The binder, a nanobody, covers a patch on a cytochrome c domain-containing protein from Acidimicrobiales where a short helical stretch meets neighbouring loops. The surface mixes small and hydrophobic side chains with arginines and exposed backbone.

Target sequence: MRRRTRSSTALLAVVFAIAGCTDDAPSLSARAEEGKALAQARGCAACHAGVGSDAAIGPSWRGLWGTTVTLDDGSQVVADEAYVRASARTPDAQRRPGDWVRMPTFSPDQLSDTELDLIIAYLRELGDQ

Starting nanobody: QVQLQESGGGLVQPGGSLRLSCTASESLSNIDIVGWYRQISGKERELVARILIMYDHTDYSDSVKGRFTITRDNTKNTVYLQMNSLKRGDTAVYYCNAIVLRRGELRQIWGQGTQVTVSS

Co-folded model of the target and the binder:
């Protein structure tokens, strides 16, 4: 005669749904990590700190997002998405005072709008650190 | 590590021309930025021209714009500084500099310098 089994509800190792101690060390989203890697592959780190180097030719990306930037004509703009896009597409319109070296103009063929969106995602999330 | 070798300095009369050469020990495609600096006696070293290799983008200081031209020859791993209409104020030691970003580490490499003397 076959003896049908005891229940399989025997021993459940307690699944620890204990919320791990998530600390205050924020992680970048996958999108922002892709943006960081893209910025490095496009040479941004040769001039900008905060993207894998301590370069000081252009403004540091560390803490840039959301700050006020003073331009060479004395005007001020906020370092937001529009600022970053204009820096890539029309850099001569947004030059800092005293800096005669210029950021290259990136055409959409050199840096697509989708690629620039990824870089912006990194800049924004870097600002949340 | 990238090494840089400069040549082409010398003595020239005002209004004359010289071409400086900076030859890299690796392909120029491994270098992010090549710059020419100069140190006028008694002054700090100053950037006079640079090229961003990936984009062929050049910048010139106001003191040399229109007179100096930075170019490159990838087949010779060489960056040039053509200096025209030289003035006595251009007398300096000229240095080549390379900026190389490799796996997030930024390195600057300097040549040993070449003297340019503009003298009557």
């Amino acid at each position: 005669m076959r003896r049908r089994t005891r229940s399989s509800t025997a021993l459940l190792a307690v699944v620890f749904a204990i919320a791990g101690c998530t600390d205050d060390a924020p992680s970048l989203s996958a999108r922002a990590e892709e943006g960081k890697a893209l910025a490095q592959a496009r040479g941004c780190a040769a001039c900008h700190a905060g993207v894998g180097s301590d370069a000081a030719i252009g403004p540091s990306w560390r803490g840039l997002w959301g700050t006020t930037v003073t331009l060479d004509d004395g005007s001020q703009v906020v370092a937001d998405e529009a600022y970053v896009r204009a820096s890539a597409r029309t850099p001569d319109a947004q030059r800092r005072p005293g800096d005669w070296v210029r950021m290259p103009t990136f055409s959409p063929d050199q840096l697509s709008d989708t690629e620039l969106d990824l870089i912006i995602a990194y800049l924004r999330e870097l600002g949340d650190q | 590590q990238v090494q840089l070798q400069e040549s082409g300095g010398g003595l020239v009369q005002p209004g004359g021309s010289l071409r400086l050469s900076c030859t890299a020990s690796e392909s120029l495609s491994n270098i992010d930025i090549v710059g020419w600096y100069r140190q006028i006696s008694g002054k700090e070293r100053e950037l006079v021209a640079r090229i961003l290799i990936m984009y062929d983008h050049t910048d010139y200081s106001d003191s040399v714009k229109g007179r100096f031209t930075i170019t490159r020859d990838n087949t010779k791993n060489t960056v040039y500084l053509q200096m025209n209409s030289l003035k006595r104020g251009d007398t300096a030691v000229y240095y080549c500099n390379a900026i190389v970003l490799r796996r997030g580490e930024l390195r600057q490499i300097w040549g040993q310098g070449t003297q340019v003397t503009v003298s009557s």

Residues are numbered sequentially along each chain, not by an antibody scheme. All structures and outcomes here come from computer predictions rather than experiments. Each mutant is built on the working design, the best so far, and compared with it.

The first swap, Arg50Met, replaces a CDR2 arginine that rests against the target's Val101. The modelled interface deteriorates, and the arginine stays. The mutant cannot be placed reliably, so its contacts are unknown. Methionine keeps much of the reach but lacks a strongly polar tip, which may matter here.

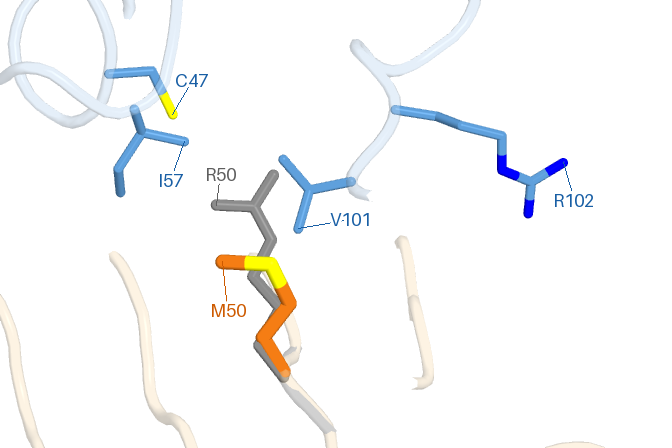
Arg50Met overlaid on the earlier pose, with the old side chain gray, the new one orange, and target Cys47, Ile57, Val101 and Arg102 blue. Dashes in these pictures mark polar contacts in a single prediction; the text goes by what most predictions agree on, which may be fewer bonds.

Leu52Ala shortens a CDR2 side chain that lies against the target's Pro104. The modelled interface deteriorates sharply, so leucine is kept. No dependable pose emerges, but alanine is probably too short to cover the nonpolar proline ring.

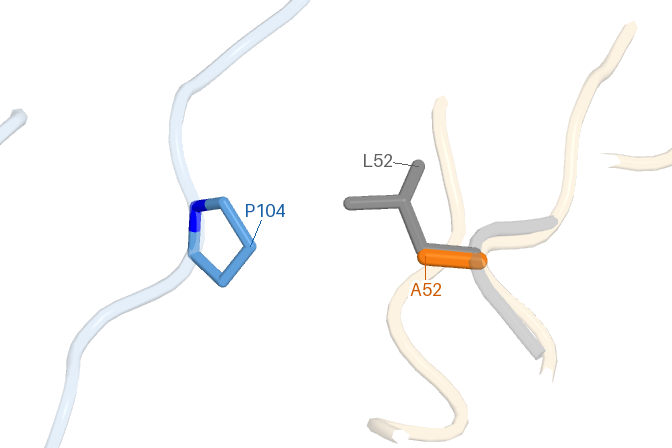
Leu52Ala overlaid on the earlier pose, beside target Pro104.

In CDR3, Ile99Gly removes a side chain that only grazes the target's Ala46 and Ile57. The modelled interface improves, and Gly99 joins the working design. The glycine makes no lasting contact itself, but the binder's Leu101 moves from target Ala45 to Gln40, and its Leu106 gains a backbone-to-backbone hydrogen bond with target Gly52. Meanwhile, binder Asp32 and Arg50 lose their packing against target Ala46 and Val101, respectively. Glycine's flexibility may let the loop settle more comfortably.

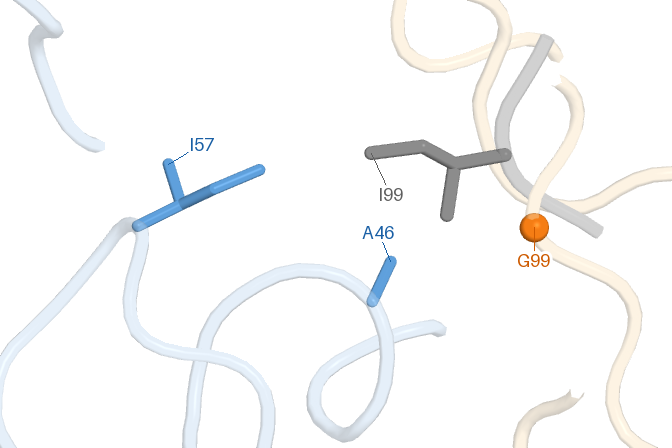
Ile99Gly with target Ala46 and Ile57.

Met54Ala trims a CDR2 residue that leans on the target's Arg42. The result is a large deterioration of the modelled interface, with no trustworthy pose. Methionine stays; its long, flexible chain plausibly covers the hydrocarbon stem of the arginine in a way a methyl group cannot.

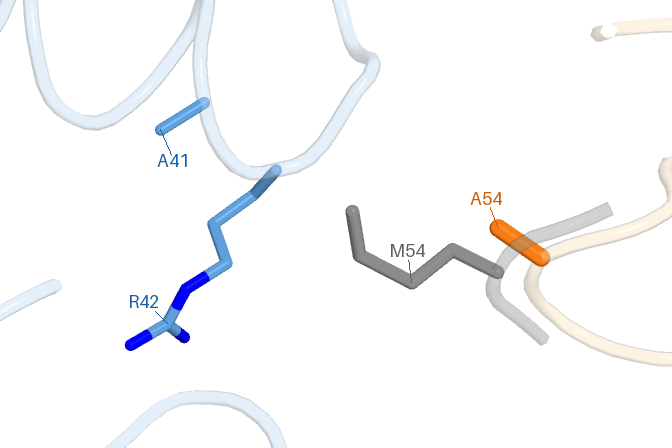
Met54Ala with target Ala41 and Arg42.

Asp59Thr alters a CDR2 residue that touches the target's Trp100, Val101 and Arg102 and hydrogen-bonds to that arginine's backbone. The modelled interface deteriorates severely, and aspartate is retained. The mutant's placement is uncertain. Neutral, branched threonine is probably a poor substitute for a carboxylate that can accept a backbone hydrogen bond beside a positive side chain.

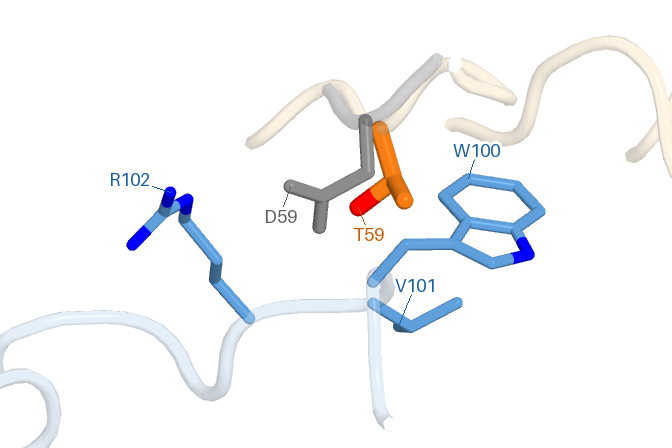
Asp59Thr overlaid on the earlier pose, with target Trp100, Val101 and Arg102.

Leu106Ile moves the branch point of a CDR3 residue that contacts the target's Ala46 and Ser53 and bonds, backbone to backbone, with its Gly52. This makes the modelled interface deteriorate, so leucine remains. Isoleucine keeps both packing partners but loses the hydrogen bond, while binder Arg50 and Leu101 regain target Val101 and Ala45, respectively. Branching close to the main chain may disfavor the shape that bond requires.

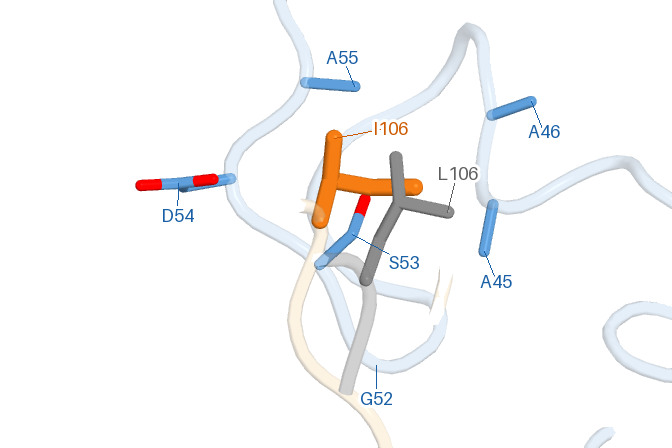
Leu106Ile with target Ala45, Ala46, Gly52 and Ser53.

Asp32Glu lengthens an acidic CDR1 residue that sits just within reach of the target's Gly43 and Ala46. Here the modelled interface improves, and Glu32 is carried forward alongside Gly99. Glutamate brushes the same residues, plus target Gln40. Elsewhere, binder Arg50 recovers its packing against target Val101, while binder His57 loses its hydrogen bond to the backbone of target Arg102. These contacts do not clearly explain the gain.

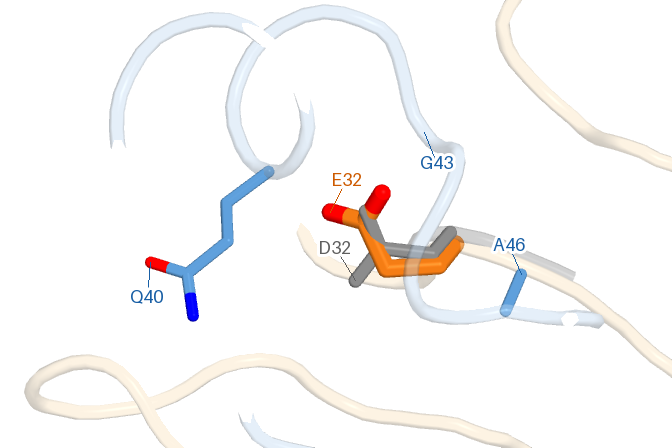
Asp32Glu with target Gln40, Gly43 and Ala46.

Arg50Ser puts a small polar residue in place of the CDR2 arginine, which now both touches target Val101 and hydrogen-bonds to the backbone of target Arg102. The modelled interface deteriorates greatly, and the swap is dropped. There is no reliable pose to inspect. Taken with the methionine mutant, this suggests that neither polarity nor length is enough alone.

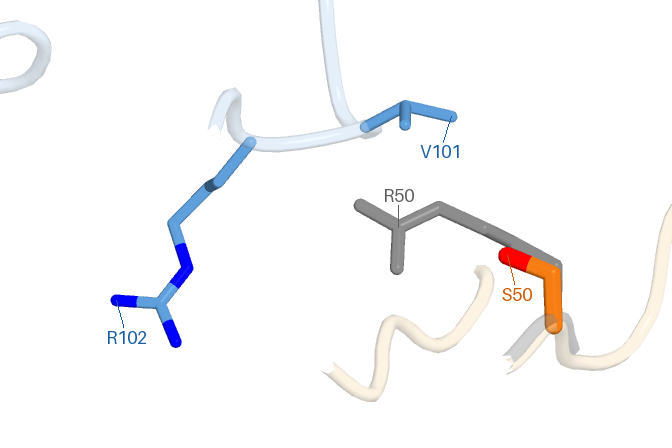
Arg50Ser overlaid on the earlier pose, with target Val101 and Arg102.

Tyr55Asn replaces a CDR2 tyrosine that lies against the target's Arg42 and Phe106 and hydrogen-bonds to the Arg42 backbone. A steep deterioration of the modelled interface follows, and tyrosine stays. The mutant finds no convincing placement. Asparagine can form hydrogen bonds, but it likely lacks the reach and flat surface to serve both partners.

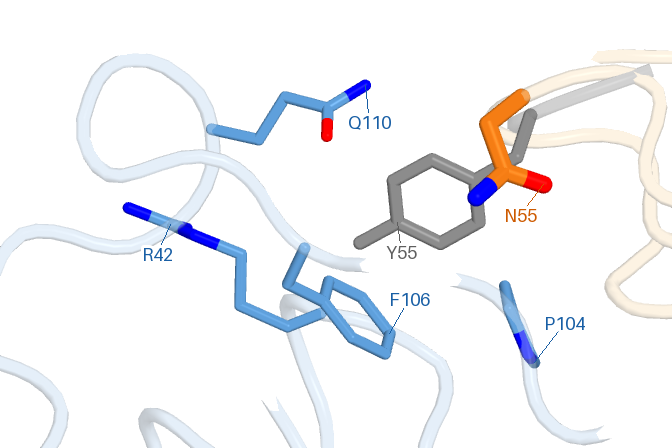
Tyr55Asn with target Arg42, Pro104, Phe106 and Gln110.

Leu101Tyr brings an aromatic ring to a CDR3 position where leucine meets the target's Gln40. The modelled interface deteriorates by a wide margin, so leucine is kept. Tyrosine still meets Gln40, and binder His57 regains its bond to the backbone of target Arg102. However, the backbone of binder Gly104 loses a hydrogen bond to target Gln40, and binder Leu106 comes off target Ala45. The larger ring may be displacing the rest of the loop.

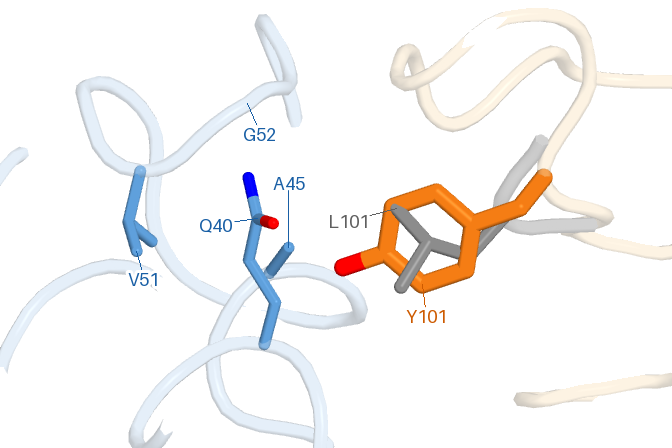
Leu101Tyr with target Gln40, Ala45, Val51 and Gly52.

Arg50Tyr sets a neutral ring where the CDR2 arginine engages target Val101 and the backbone of target Arg102. With this swap the modelled interface improves, and Tyr50 enters the working design. Tyrosine preserves both interactions and adds packing against target Trp100, while binder His57 again bonds to the backbone of target Arg102. The position seems to want reach combined with a hydrogen-bonding tip, and a positive charge appears unnecessary.

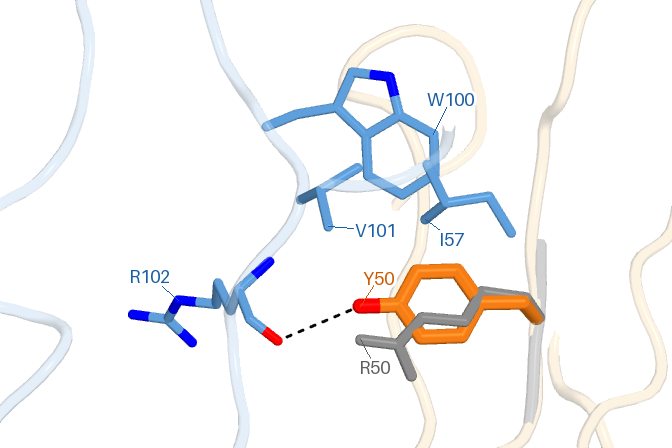
Arg50Tyr with target Ile57, Trp100, Val101 and Arg102.

Ile33Tyr enlarges a CDR1 residue that sits against the target's Ala46. The modelled interface deteriorates, leaving isoleucine in place. Yet tyrosine keeps Ala46 and reaches target Ile57, as does binder Tyr50, and binder Leu52 picks up target Cys47. The contacts do not account for the decline, a reminder that touching more need not mean fitting better.

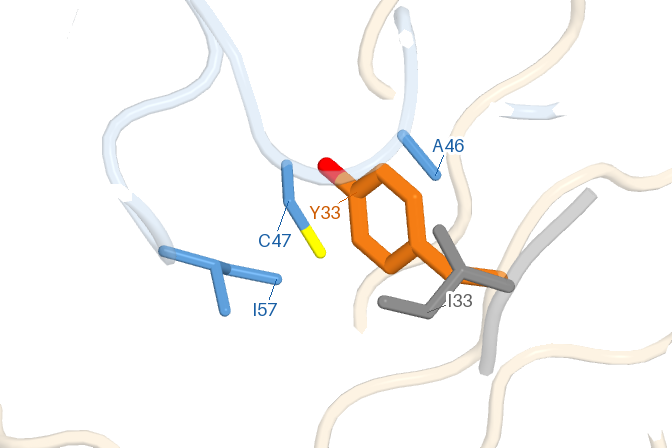
Ile33Tyr with target Ala46, Cys47 and Ile57.

Tyr55His substitutes a smaller ring for the tyrosine that contacts target Arg42 and Phe106. The modelled interface is essentially unchanged, and the working design keeps tyrosine. Histidine gives up the packing against Arg42 but retains the bond to its backbone and the contact with Phe106. Given the asparagine result, a ring that can hydrogen-bond appears to be what matters.

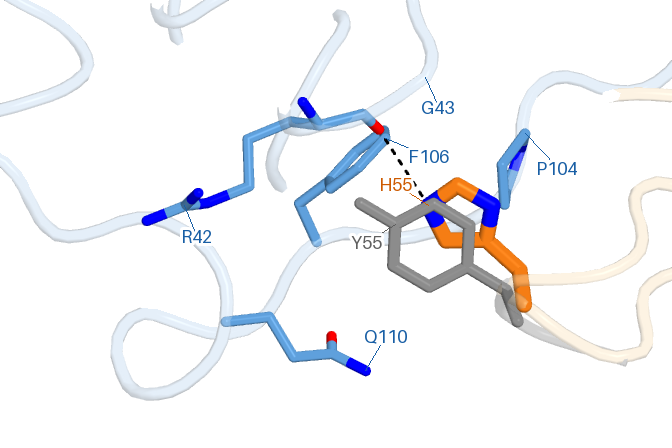
Tyr55His with target Arg42, Gly43, Pro104 and Phe106.

Leu101Gly strips away the CDR3 side chain that rests on target Gln40. The modelled interface deteriorates, and the swap is set aside. Glycine has no persistent contact with the target, and the new packing of binder Leu106 against target Ala46 apparently does not compensate.

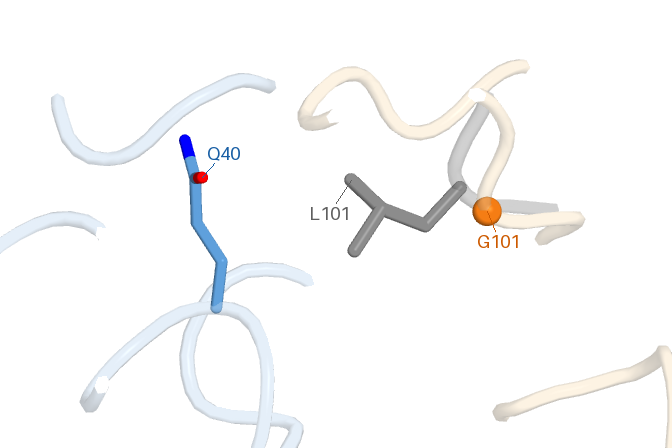
Leu101Gly with target Gln40.

Leu101Arg exchanges the same leucine beside target Gln40 for a long, charged side chain. Again the modelled interface deteriorates, and leucine stays. Arginine maintains the Gln40 contact, but binder Tyr50 and Asp59 both lose their packing against target Trp100. Binder Leu47 and Asp59 gain target Val101, and binder Leu106 gains target Ala46. Since tyrosine also reaches Gln40, contact alone seems insufficient; a medium-sized nonpolar residue may provide it with the least disturbance.

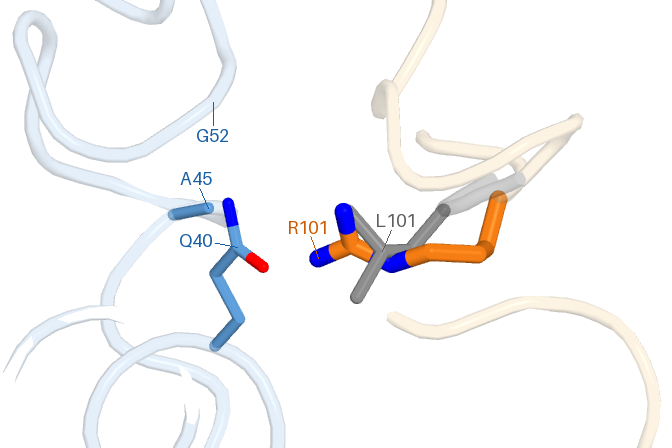
Leu101Arg with target Gln40, Ala45 and Gly52.

The best design overall is Asp32Glu + Arg50Tyr + Ile99Gly. Its modelled interface is greatly improved over the starting nanobody's and is predicted with confidence.

Final sequence: QVQLQESGGGLVQPGGSLRLSCTASESLSNIEIVGWYRQISGKERELVAYILIMYDHTDYSDSVKGRFTITRDNTKNTVYLQMNSLKRGDTAVYYCNAGVLRRGELRQIWGQGTQVTVSS

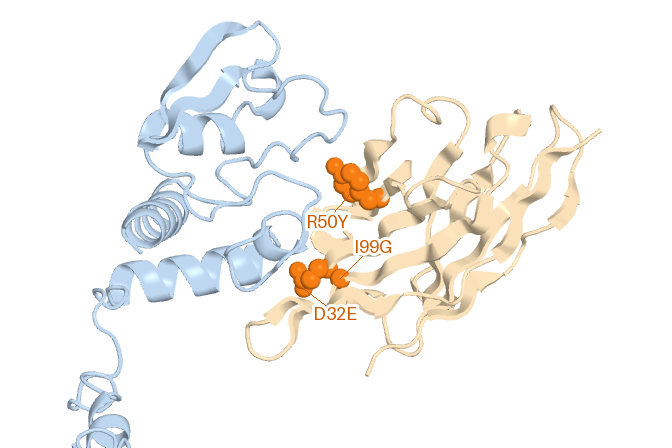
The whole final complex, with the target pale blue, the binder pale orange and the side chains that differ from the start as orange spheres.

The predictions favor a binder whose CDR2 carries much of the interface. Facing the target's Trp100 to Arg102, they prefer tyrosine at binder position 50 and aspartate at 59, each combining packing with a hydrogen bond to target backbone. They also favor leucine at 52 against target Pro104, methionine at 54 along target Arg42, and a hydrogen-bonding ring, tyrosine or histidine, at 55. In CDR3, glycine at 99 and leucines at 101 and 106 suit the surface around target Gln40 and Gly52. In CDR1, glutamate is preferred to aspartate at 32, for unclear reasons. The swaps to avoid, as modelled, are small replacements for these CDR2 side chains, methionine at 50, tyrosine at 33, isoleucine at 106, and glycine, arginine or especially tyrosine at 101.